Interviewer: The target is a hotdog fold thioesterase from an Actinomycetes bacterium: MSDEIKKTPRQEDGSFQLDPGHALAAFEWDVIDVEGADWAMEMEVTPKVINSSGALQGGLLATLIDMVAGTALLRGENAYKQTATSEMHVSYLEGARVGPVRALATIVRRGGRSAVVRVDVYDHGADDLHVATSMLTFAARR

The starting nanobody, numbered sequentially along its chain, is: QVQLVESGGGLVQAEGSLRLSCLVSGDVKNVLSMGWYRQAPGKQREFVARIFSSGSTNYADSVRGRFTISKDNSKKTLYLQMGSLQPEDTAVYYCRLGSFGEYWGQGTQVTVSS

Predicted starting complex, target first:
């Protein structure tokens, strides 16, 4: 398809408006407060985001992981001004089939120009089954 | 600067109806969800209803079937239509906006008399 590639609508329009065809428009997710986590998000497991076996698609789970880790570093009194993911390692432990899945970020290190974040993901609807564990490194600027 | 301003609260008799509104002012990027929470005197704040940017909704069991959450993106306004109100629904109702962080309104009082 060589039609002009349409980009996600500009986020400078005063409200969040994703193109209905954009992949992230399928996400039903939110920030949550979980004791013991530096930052946390949850996401519904819907027919729009499952693989052929009925589990949350692994790449979309990685998207949730990256988002929760990155936003953890951009908030609070010690927030970085900018971050970019340099590496992400995800171990997929179990299929997430019920939801909401909850991704809990723990900031392992806030360096001068780098950061390390651990993210653990649980299927809250399946008795908090541990579905993924991960470690991310970021390039960061204060 | 983002501000959430609730309106529409008041005194209503049991079995009555109210519609709450929450006007969002300021520029908010990456809105994930908007929702209503409530806090009765002496109790912890509790979830009432949430609408995702997709339009999908969640409700607390205690209000499912009686309350309807909706939004108007062009007016930057969140609504909560409350029907079949009972004295147990008496609380301060807070608007919440989730956006890789969260914003809260100052609340509007709903009082349901028997």
């Amino acid at each position: 398809m060589s039609d002009e590639i349409k980009k996600t609508p500009r986020q400078e329009d005063g409200s969040f408006q994703l193109d209905p065809g954009h992949a992230l428009a399928a996400f039903e997710w939110d920030v949550i407060d979980v004791e013991g986590a530096d930052w946390a998000m949850e996401m519904e497991v819907t027919p729009k985001v499952i693989n052929s076996s009925g589990a949350l698609q692994g790449g979309l789970l990685a998207t949730l992981i990256d988002m929760v880790a990155g936003t953890a570093l951009l908030r609070g009194e010690n927030a970085y001004k900018q971050t970019a993911t340099s590496e992400m390692h995800v171990s997929y432990l179990e299929g997430a089939r019920v939801g909401p899945v909850r991704a809990l970020a723990t900031i392992v290190r806030r360096g001068g120009r780098s950061a390390v974040v651990r993210v653990d993901v649980y299927d809250h609807g399946a008795d908090d089954l541990h579905v993924a564990t991960s470690m991310l490194t970021f390039a960061a600027r204060r | 600067q983002v501000q959430l301003v609730e309106s529409g609260g008041g005194l209503v008799q049991a079995e009555g109806s109210l519609r709450l509104s929450c006007l969002v002012s300021g520029d908010v990027k990456n809105v994930l969800s908007m929702g209503w929470y409530r806090q009765a005197p002496g109790k912890q704040r509790e979830f009432v209803a949430r609408i995702f940017s997709s339009g999908s909704t969640n409700y607390a069991d205690s209000v499912r079937g009686r309350f309807t959450i909706s939004k108007d993106n062009s007016k930057k306004t969140l609504y909560l239509q409350m029907g079949s109100l009972q004295p147990e629904d008496t609380a301060v109702y807070y608007c919440r906006l989730g956006s890789f962080g969260e914003y809260w309104g100052q609340g509007t009082q709903v009082t349901v008399s028997s």

Designer: The complexes are computed models, and every binding outcome is a prediction drawn from them, not a measurement.

Interviewer: The first trial is F52M in the binder. Keep or toss?

Designer: Toss; predicted binding worsens. Phe52, in CDR2, rests against the target's Glu28, Trp29 and Glu44. Methionine loses Glu44, suggesting that a flat ring covers this patch better than a flexible chain. The starting design remains the reference, our best so far.

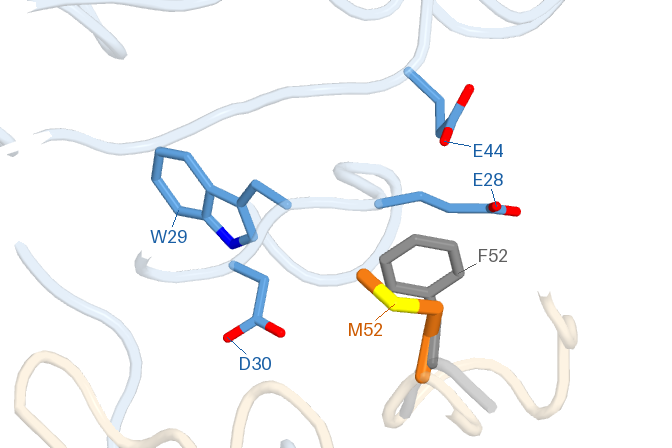
F52M beside target Glu28, Trp29 and Glu44, with the old side chain gray, the new one orange and target residues blue. Dashes in these pictures mark polar contacts in a single prediction; some don't hold up in repeat predictions, and the text doesn't count them.

Interviewer: Suppose G26Q+V31W+S56H+F100M is introduced. What happens to binding?

Designer: It is predicted to weaken greatly. In the reference, binder Val31 touches target Phe16, binder Ser56 hydrogen-bonds to target Glu28, and binder Phe100 meets target Met41, Met67 and Thr71. Binder Gly26 has no steady partner. The variant cannot be placed reliably, and no single replacement can be blamed.

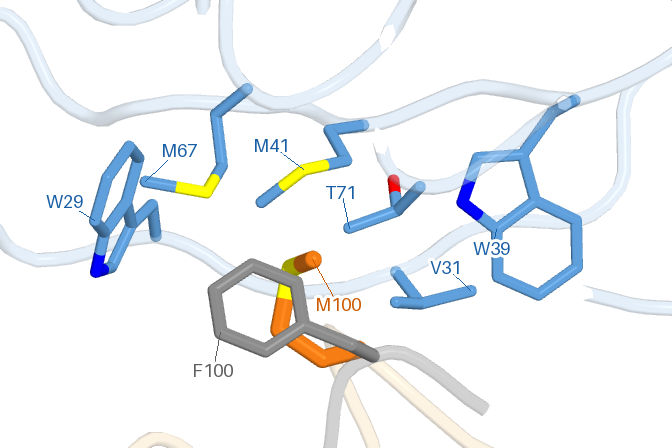
F100M, laid onto the reference pose, near target Met41, Met67 and Thr71.

Interviewer: Does D27N+F52L+S53A+S56D weaken or strengthen the grip?

Designer: It weakens the predicted grip sharply, leaving no dependable pose. Binder Asp27 and Ser53 have no lasting contacts to lose, but CDR2 gives up the Phe52 ring and trades Ser56 for an acid. That acid might repel the serine's former partner, target Glu28.

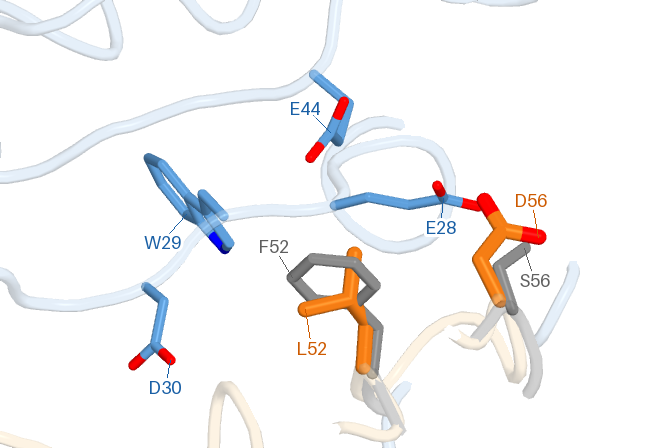
F52L+S56D, laid onto the reference pose, near target Glu28, Trp29 and Glu44.

Interviewer: Does binding get worse or better with D27S+F52Y?

Designer: Worse, the models say. Binder Tyr52 keeps the phenylalanine's partners and adds a hydrogen bond to target Glu44, while binder Ser27 now grazes target Asp13 and Gly14. These contacts don't explain the decline.

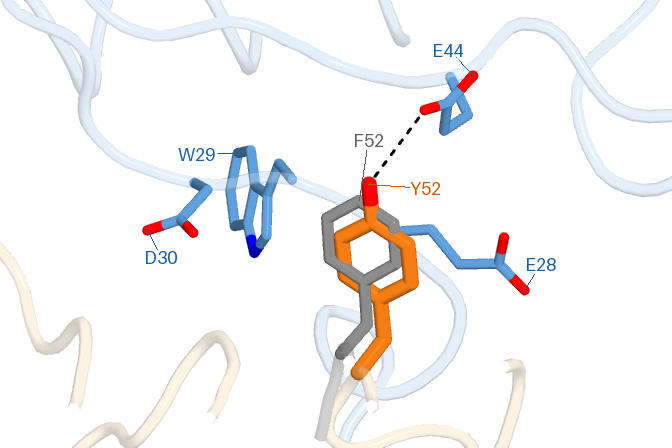
F52Y beside target Glu28, Trp29 and Glu44.

Interviewer: V31H+R50N: keep or toss?

Designer: Toss; predicted binding falls steeply, and the pose becomes uncertain. Arg50, in CDR2, forms salt bridges with target Asp30, Glu42 and Glu44, which neutral asparagine cannot do. That is a plausible cause, although the binder's Val31, against target Phe16, changes too.

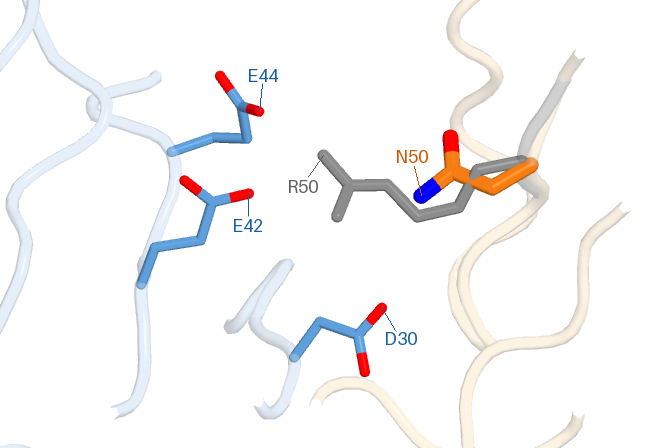
R50N, laid onto the reference pose, with target Asp30, Glu42 and Glu44.

Interviewer: Suppose the binder takes K29R+L32F+S33T+S54T. What happens?

Designer: Binding is expected to improve, and this becomes the reference. In CDR1, Leu32 touches target Trp29 and Asp30, whereas Phe32 reaches a hydrophobic group of target residues: Leu18, Trp29, Met41 and Met67. Binder Thr33 leans on target Asp30 where serine made a hydrogen bond, and binder position 29 stays unengaged.

In CDR2, Thr54 retains the bond to target Glu28 and adds packing along target Ala26 to Glu28, while Ser53 gains a bond to the target's Ala25 backbone. Binder Phe100 lets go of target Met41 and Thr71. Fuller packing may explain the gain, but the credit belongs to the whole set.

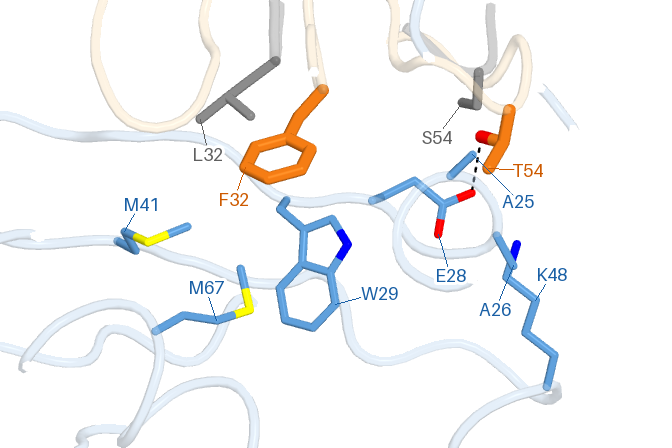
L32F+S54T among target Ala26, Glu28, Trp29, Met41 and Met67.

Interviewer: Does R29P+F52W loosen or tighten the hold?

Designer: It loosens the modelled hold severely, with no trustworthy pose. Binder Arg29 has no steady contact, but proline could distort CDR1. Alternatively, tryptophan may be too bulky for the place Phe52 fills against the target's Glu28, Trp29 and Glu44.

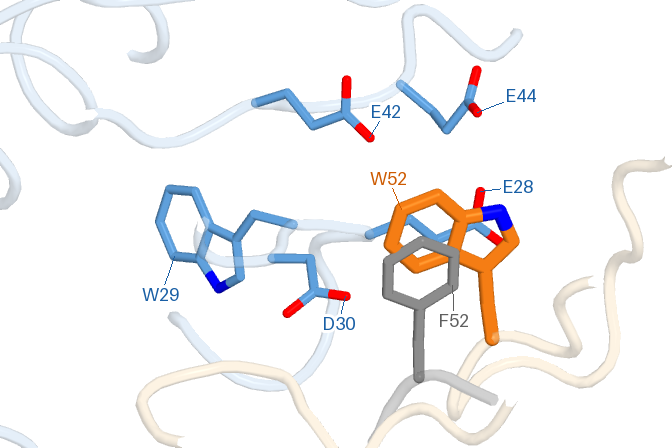
F52W beside target Glu28, Trp29, Glu42 and Glu44.

Interviewer: Is binding worse or better with F32L+T33F?

Designer: Far worse, by prediction, and no clear pose emerges. The binder loses the ring that reaches target Leu18, Trp29, Met41 and Met67. It also swaps the small threonine beside target Asp30 for a large nonpolar group, which may crowd that acid.

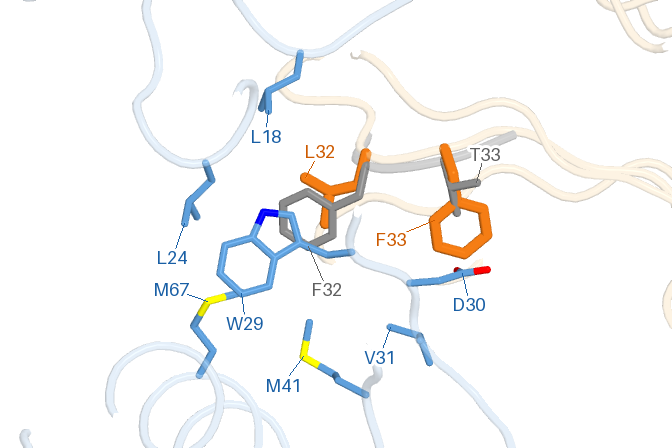
F32L+T33F, laid onto the reference pose, near target Trp29, Asp30, Met41 and Met67.

Interviewer: G98S+E102V: keep or toss?

Designer: Keep; predicted binding improves, making this the reference. In CDR3, Gly98 only brushes target Asp30, whereas Ser98 hydrogen-bonds to it and touches target Val31. Binder Val102 also meets that valine, where glutamate had no stable partner. Removing a negative charge near an acidic surface may help too, though neither replacement is tested alone.

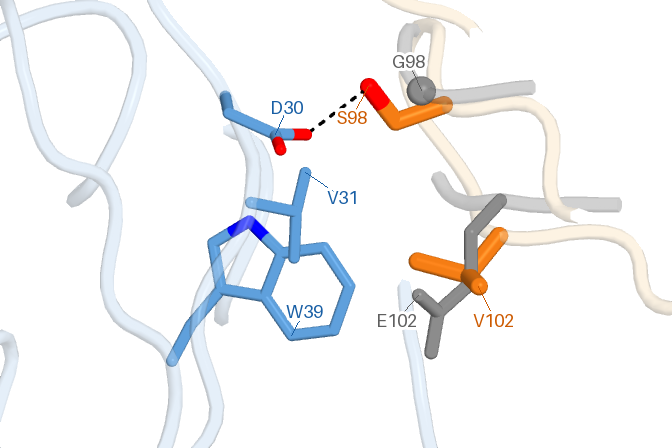
G98S+E102V with target Asp30, Val31 and Trp39.

Interviewer: Suppose N30Y+N58L+R96A+F100L goes in. What becomes of binding?

Designer: It is predicted to drop sharply, without a reliable pose. Binder Asn30 and Asn58 only skim the target, and binder Phe100 touches target Met67. Arg96, in CDR3, forms a salt bridge with target Asp30 and bonds to the target's Val31 backbone. An alanine side chain can do neither, making it a reasonable but unproven suspect.

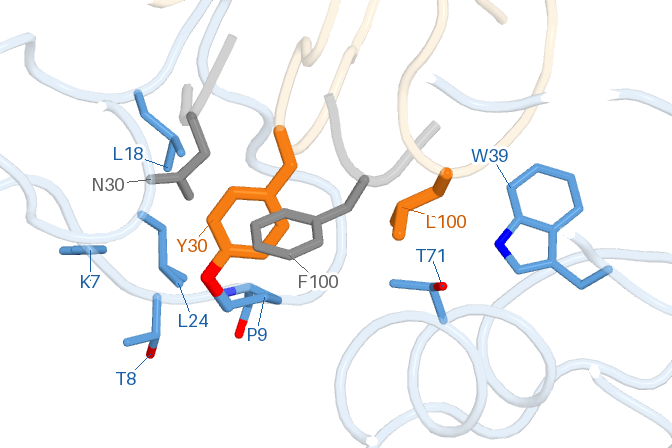
F100L+N30Y with target Leu18, Leu24, Trp39 and Thr71.

Interviewer: Does V28N+S53M weaken or strengthen the grip?

Designer: Neither; the computed grip is essentially unchanged, so the reference stays. Binder Asn28 picks up target Phe16, while binder Met53 exchanges serine's bond to the target's Ala25 backbone for packing against target Gln17 and Leu18. The gains and loss may cancel.

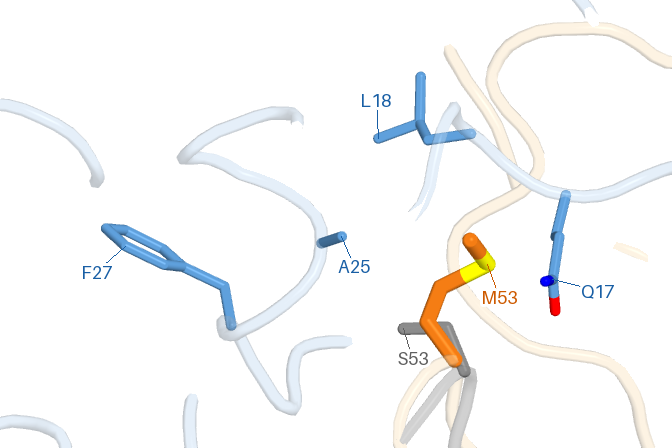
S53M near target Gln17, Leu18 and Ala25.

Interviewer: Is binding worse or better with F52L alone?

Designer: Worse, in the prediction. Leucine keeps target Glu28 but loses Trp29 and Glu44. Binder Phe32 and Arg50 also lose some packing, and binder Ser53 switches its bond from target Ala25 to Phe27. As with methionine, hydrophobicity alone seems unable to replace the ring.

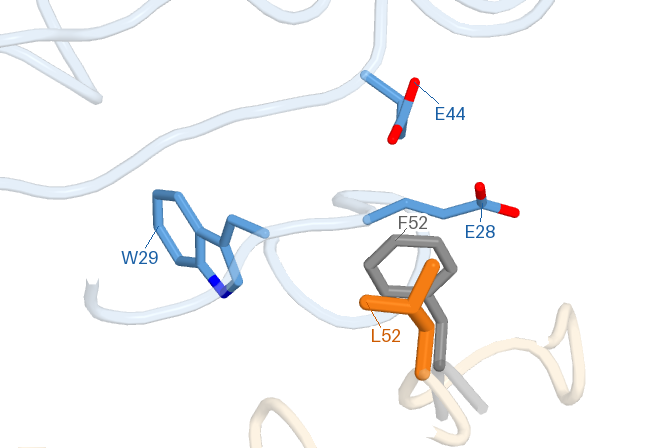
F52L beside target Glu28, Trp29 and Glu44.

Interviewer: R29Y: keep or toss?

Designer: Either; predicted binding is about the same, and the reference retains arginine. Both side chains at this CDR1 position merely graze target Phe16, which probably explains the indifference.

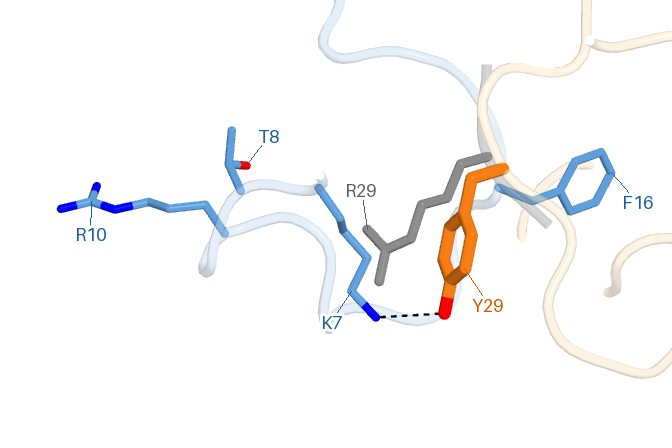
R29Y near target Lys7, Arg10 and Phe16.

Interviewer: Suppose the binder carries N30T+V31T+F32Y+G101Y. What follows?

Designer: Binding is expected to weaken. Binder Val31 currently packs against target Phe16 and Gln17, with a backbone bond to the former; Thr31 sits at target Leu18 and Trp29 instead. Binder Tyr32 leaves target Trp29, Met41 and Met67 for Phe16, and the faint contact at binder position 30 moves to target Leu18. This CDR1 rearrangement seems to outweigh the added packing of binder Tyr101 and Val102 against target Arg75 and Trp39, respectively.

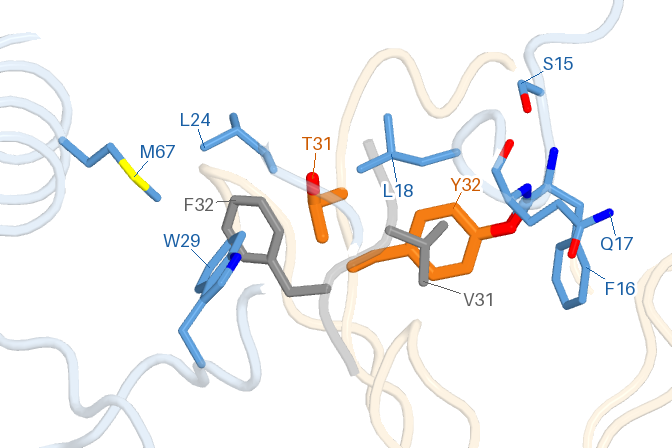
F32Y+V31T among target Phe16, Leu18, Trp29 and Met67.

Interviewer: Does T33V loosen or tighten the hold?

Designer: It loosens the predicted hold. In the current reference, binder Thr33 hydrogen-bonds to the target's Trp29 backbone. Valine has a similar shape and still touches target Asp30, but the bond disappears, and binder Phe32, Arg50 and Ser98 lose some packing. That points to the hydroxyl as the useful feature.

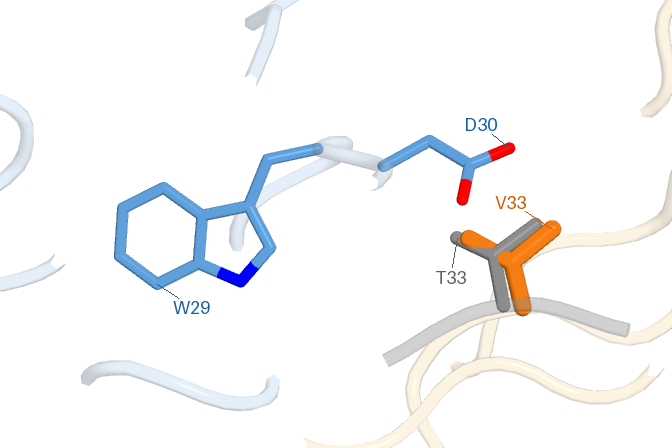
T33V beside target Trp29 and Asp30.

Interviewer: Does binding get worse or better with D27K+V31N+F52Y+T54H?

Designer: Much worse, the models suggest, and the pose shifts. Polar contacts appear: binder Lys27 pairs with target Asp13, binder Asn31 bonds to target Trp29, and binder His54 to the target's Ala25 backbone. But binder position 31 leaves target Phe16, binder Tyr52 misses target Glu44, and binder Phe32 abandons target Trp29, Met41 and Met67. The new bonds apparently cannot repay those losses.

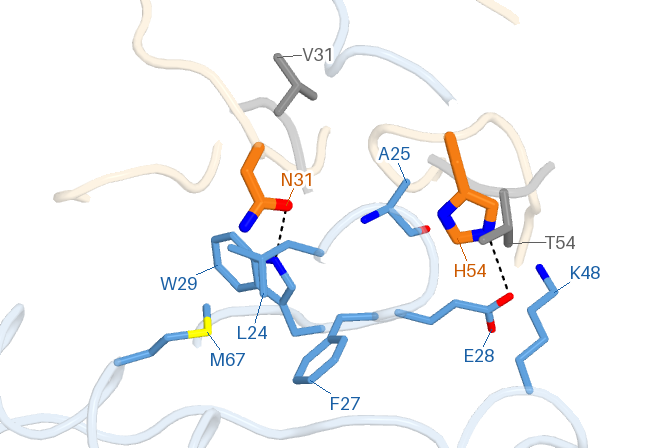
T54H+V31N with target Ala25, Glu28 and Trp29.

Interviewer: F100Q: keep or toss?

Designer: Keep; predicted binding improves, and this is the new reference. Phe100, in CDR3, rests on target Met67, while glutamine only skims target Trp39, Thr71 and Arg75. The gains appear elsewhere: binder Asn30 and Val31 form backbone hydrogen bonds with target Phe16 and Gln17, respectively, and binder Leu97 meets target Phe16. Removing the ring may let neighbouring loops settle closer.

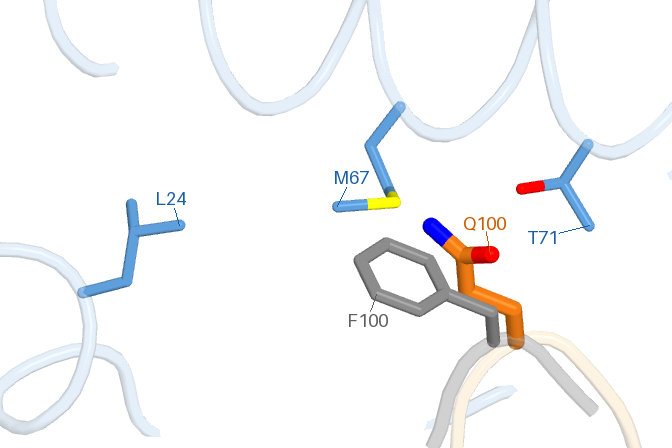
F100Q near target Leu24, Met67 and Thr71.

Interviewer: Suppose F32V is introduced. What happens to binding?

Designer: It is predicted to weaken. Binder Phe32 lies against target Trp29 and Met41, while valine, presumably too short, makes no lasting contact. The newly gained CDR1 backbone bonds vanish as well, suggesting that the ring helps position its loop.

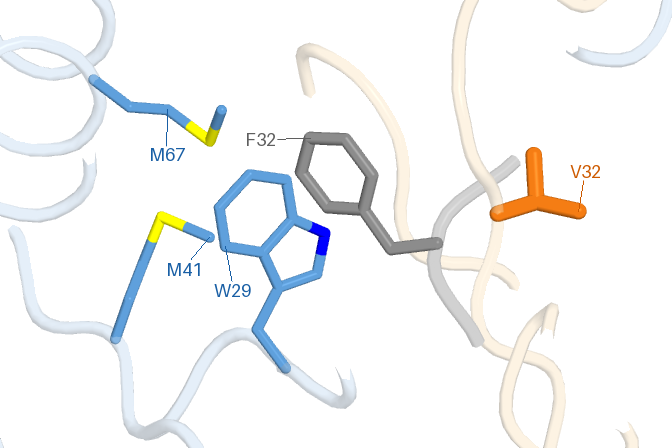
F32V beside target Trp29, Met41 and Met67.

Interviewer: Which design is best overall?

Designer: The one carrying K29R+L32F+S33T+S54T+G98S+F100Q+E102V. Its interface is confidently modelled, and its predicted binding is far better than the starting design's. Its sequence is: QVQLVESGGGLVQAEGSLRLSCLVSGDVRNVFTMGWYRQAPGKQREFVARIFSTGSTNYADSVRGRFTISKDNSKKTLYLQMGSLQPEDTAVYYCRLSSQGVYWGQGTQVTVSS

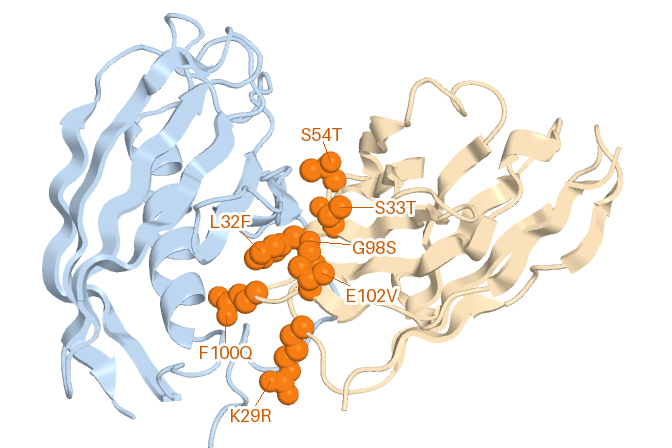
The whole final complex, with the target pale blue, the binder pale orange and side chains that differ from the start as orange spheres.

Interviewer: What does this target want from a binder?

Designer: The predictions favor positive charges and small hydrogen-bond donors facing its acidic surface. Binder Arg50 and Arg96 converge on target Asp30, with the former also reaching target Glu42 and Glu44. Hydroxyls suit binder positions 54 and 56 beside target Glu28, 98 beside target Asp30, and 33 beside the target's Trp29 backbone.

They also favor phenylalanine at binder positions 32 and 52, both against target Trp29. In the best model, CDR1 pairs its backbone with target Phe16, and binder Val102 meets target Val31. At binder position 100, glutamine does better than phenylalanine, while position 29 accepts arginine or tyrosine.

They argue against shrinking binder Phe32, replacing its Phe52 or removing its Thr33 hydroxyl. Losing Arg50 or Arg96 from the binder also looks risky, though that evidence comes only from combined replacements. Extra contacts seem worthwhile only when these anchors stay seated.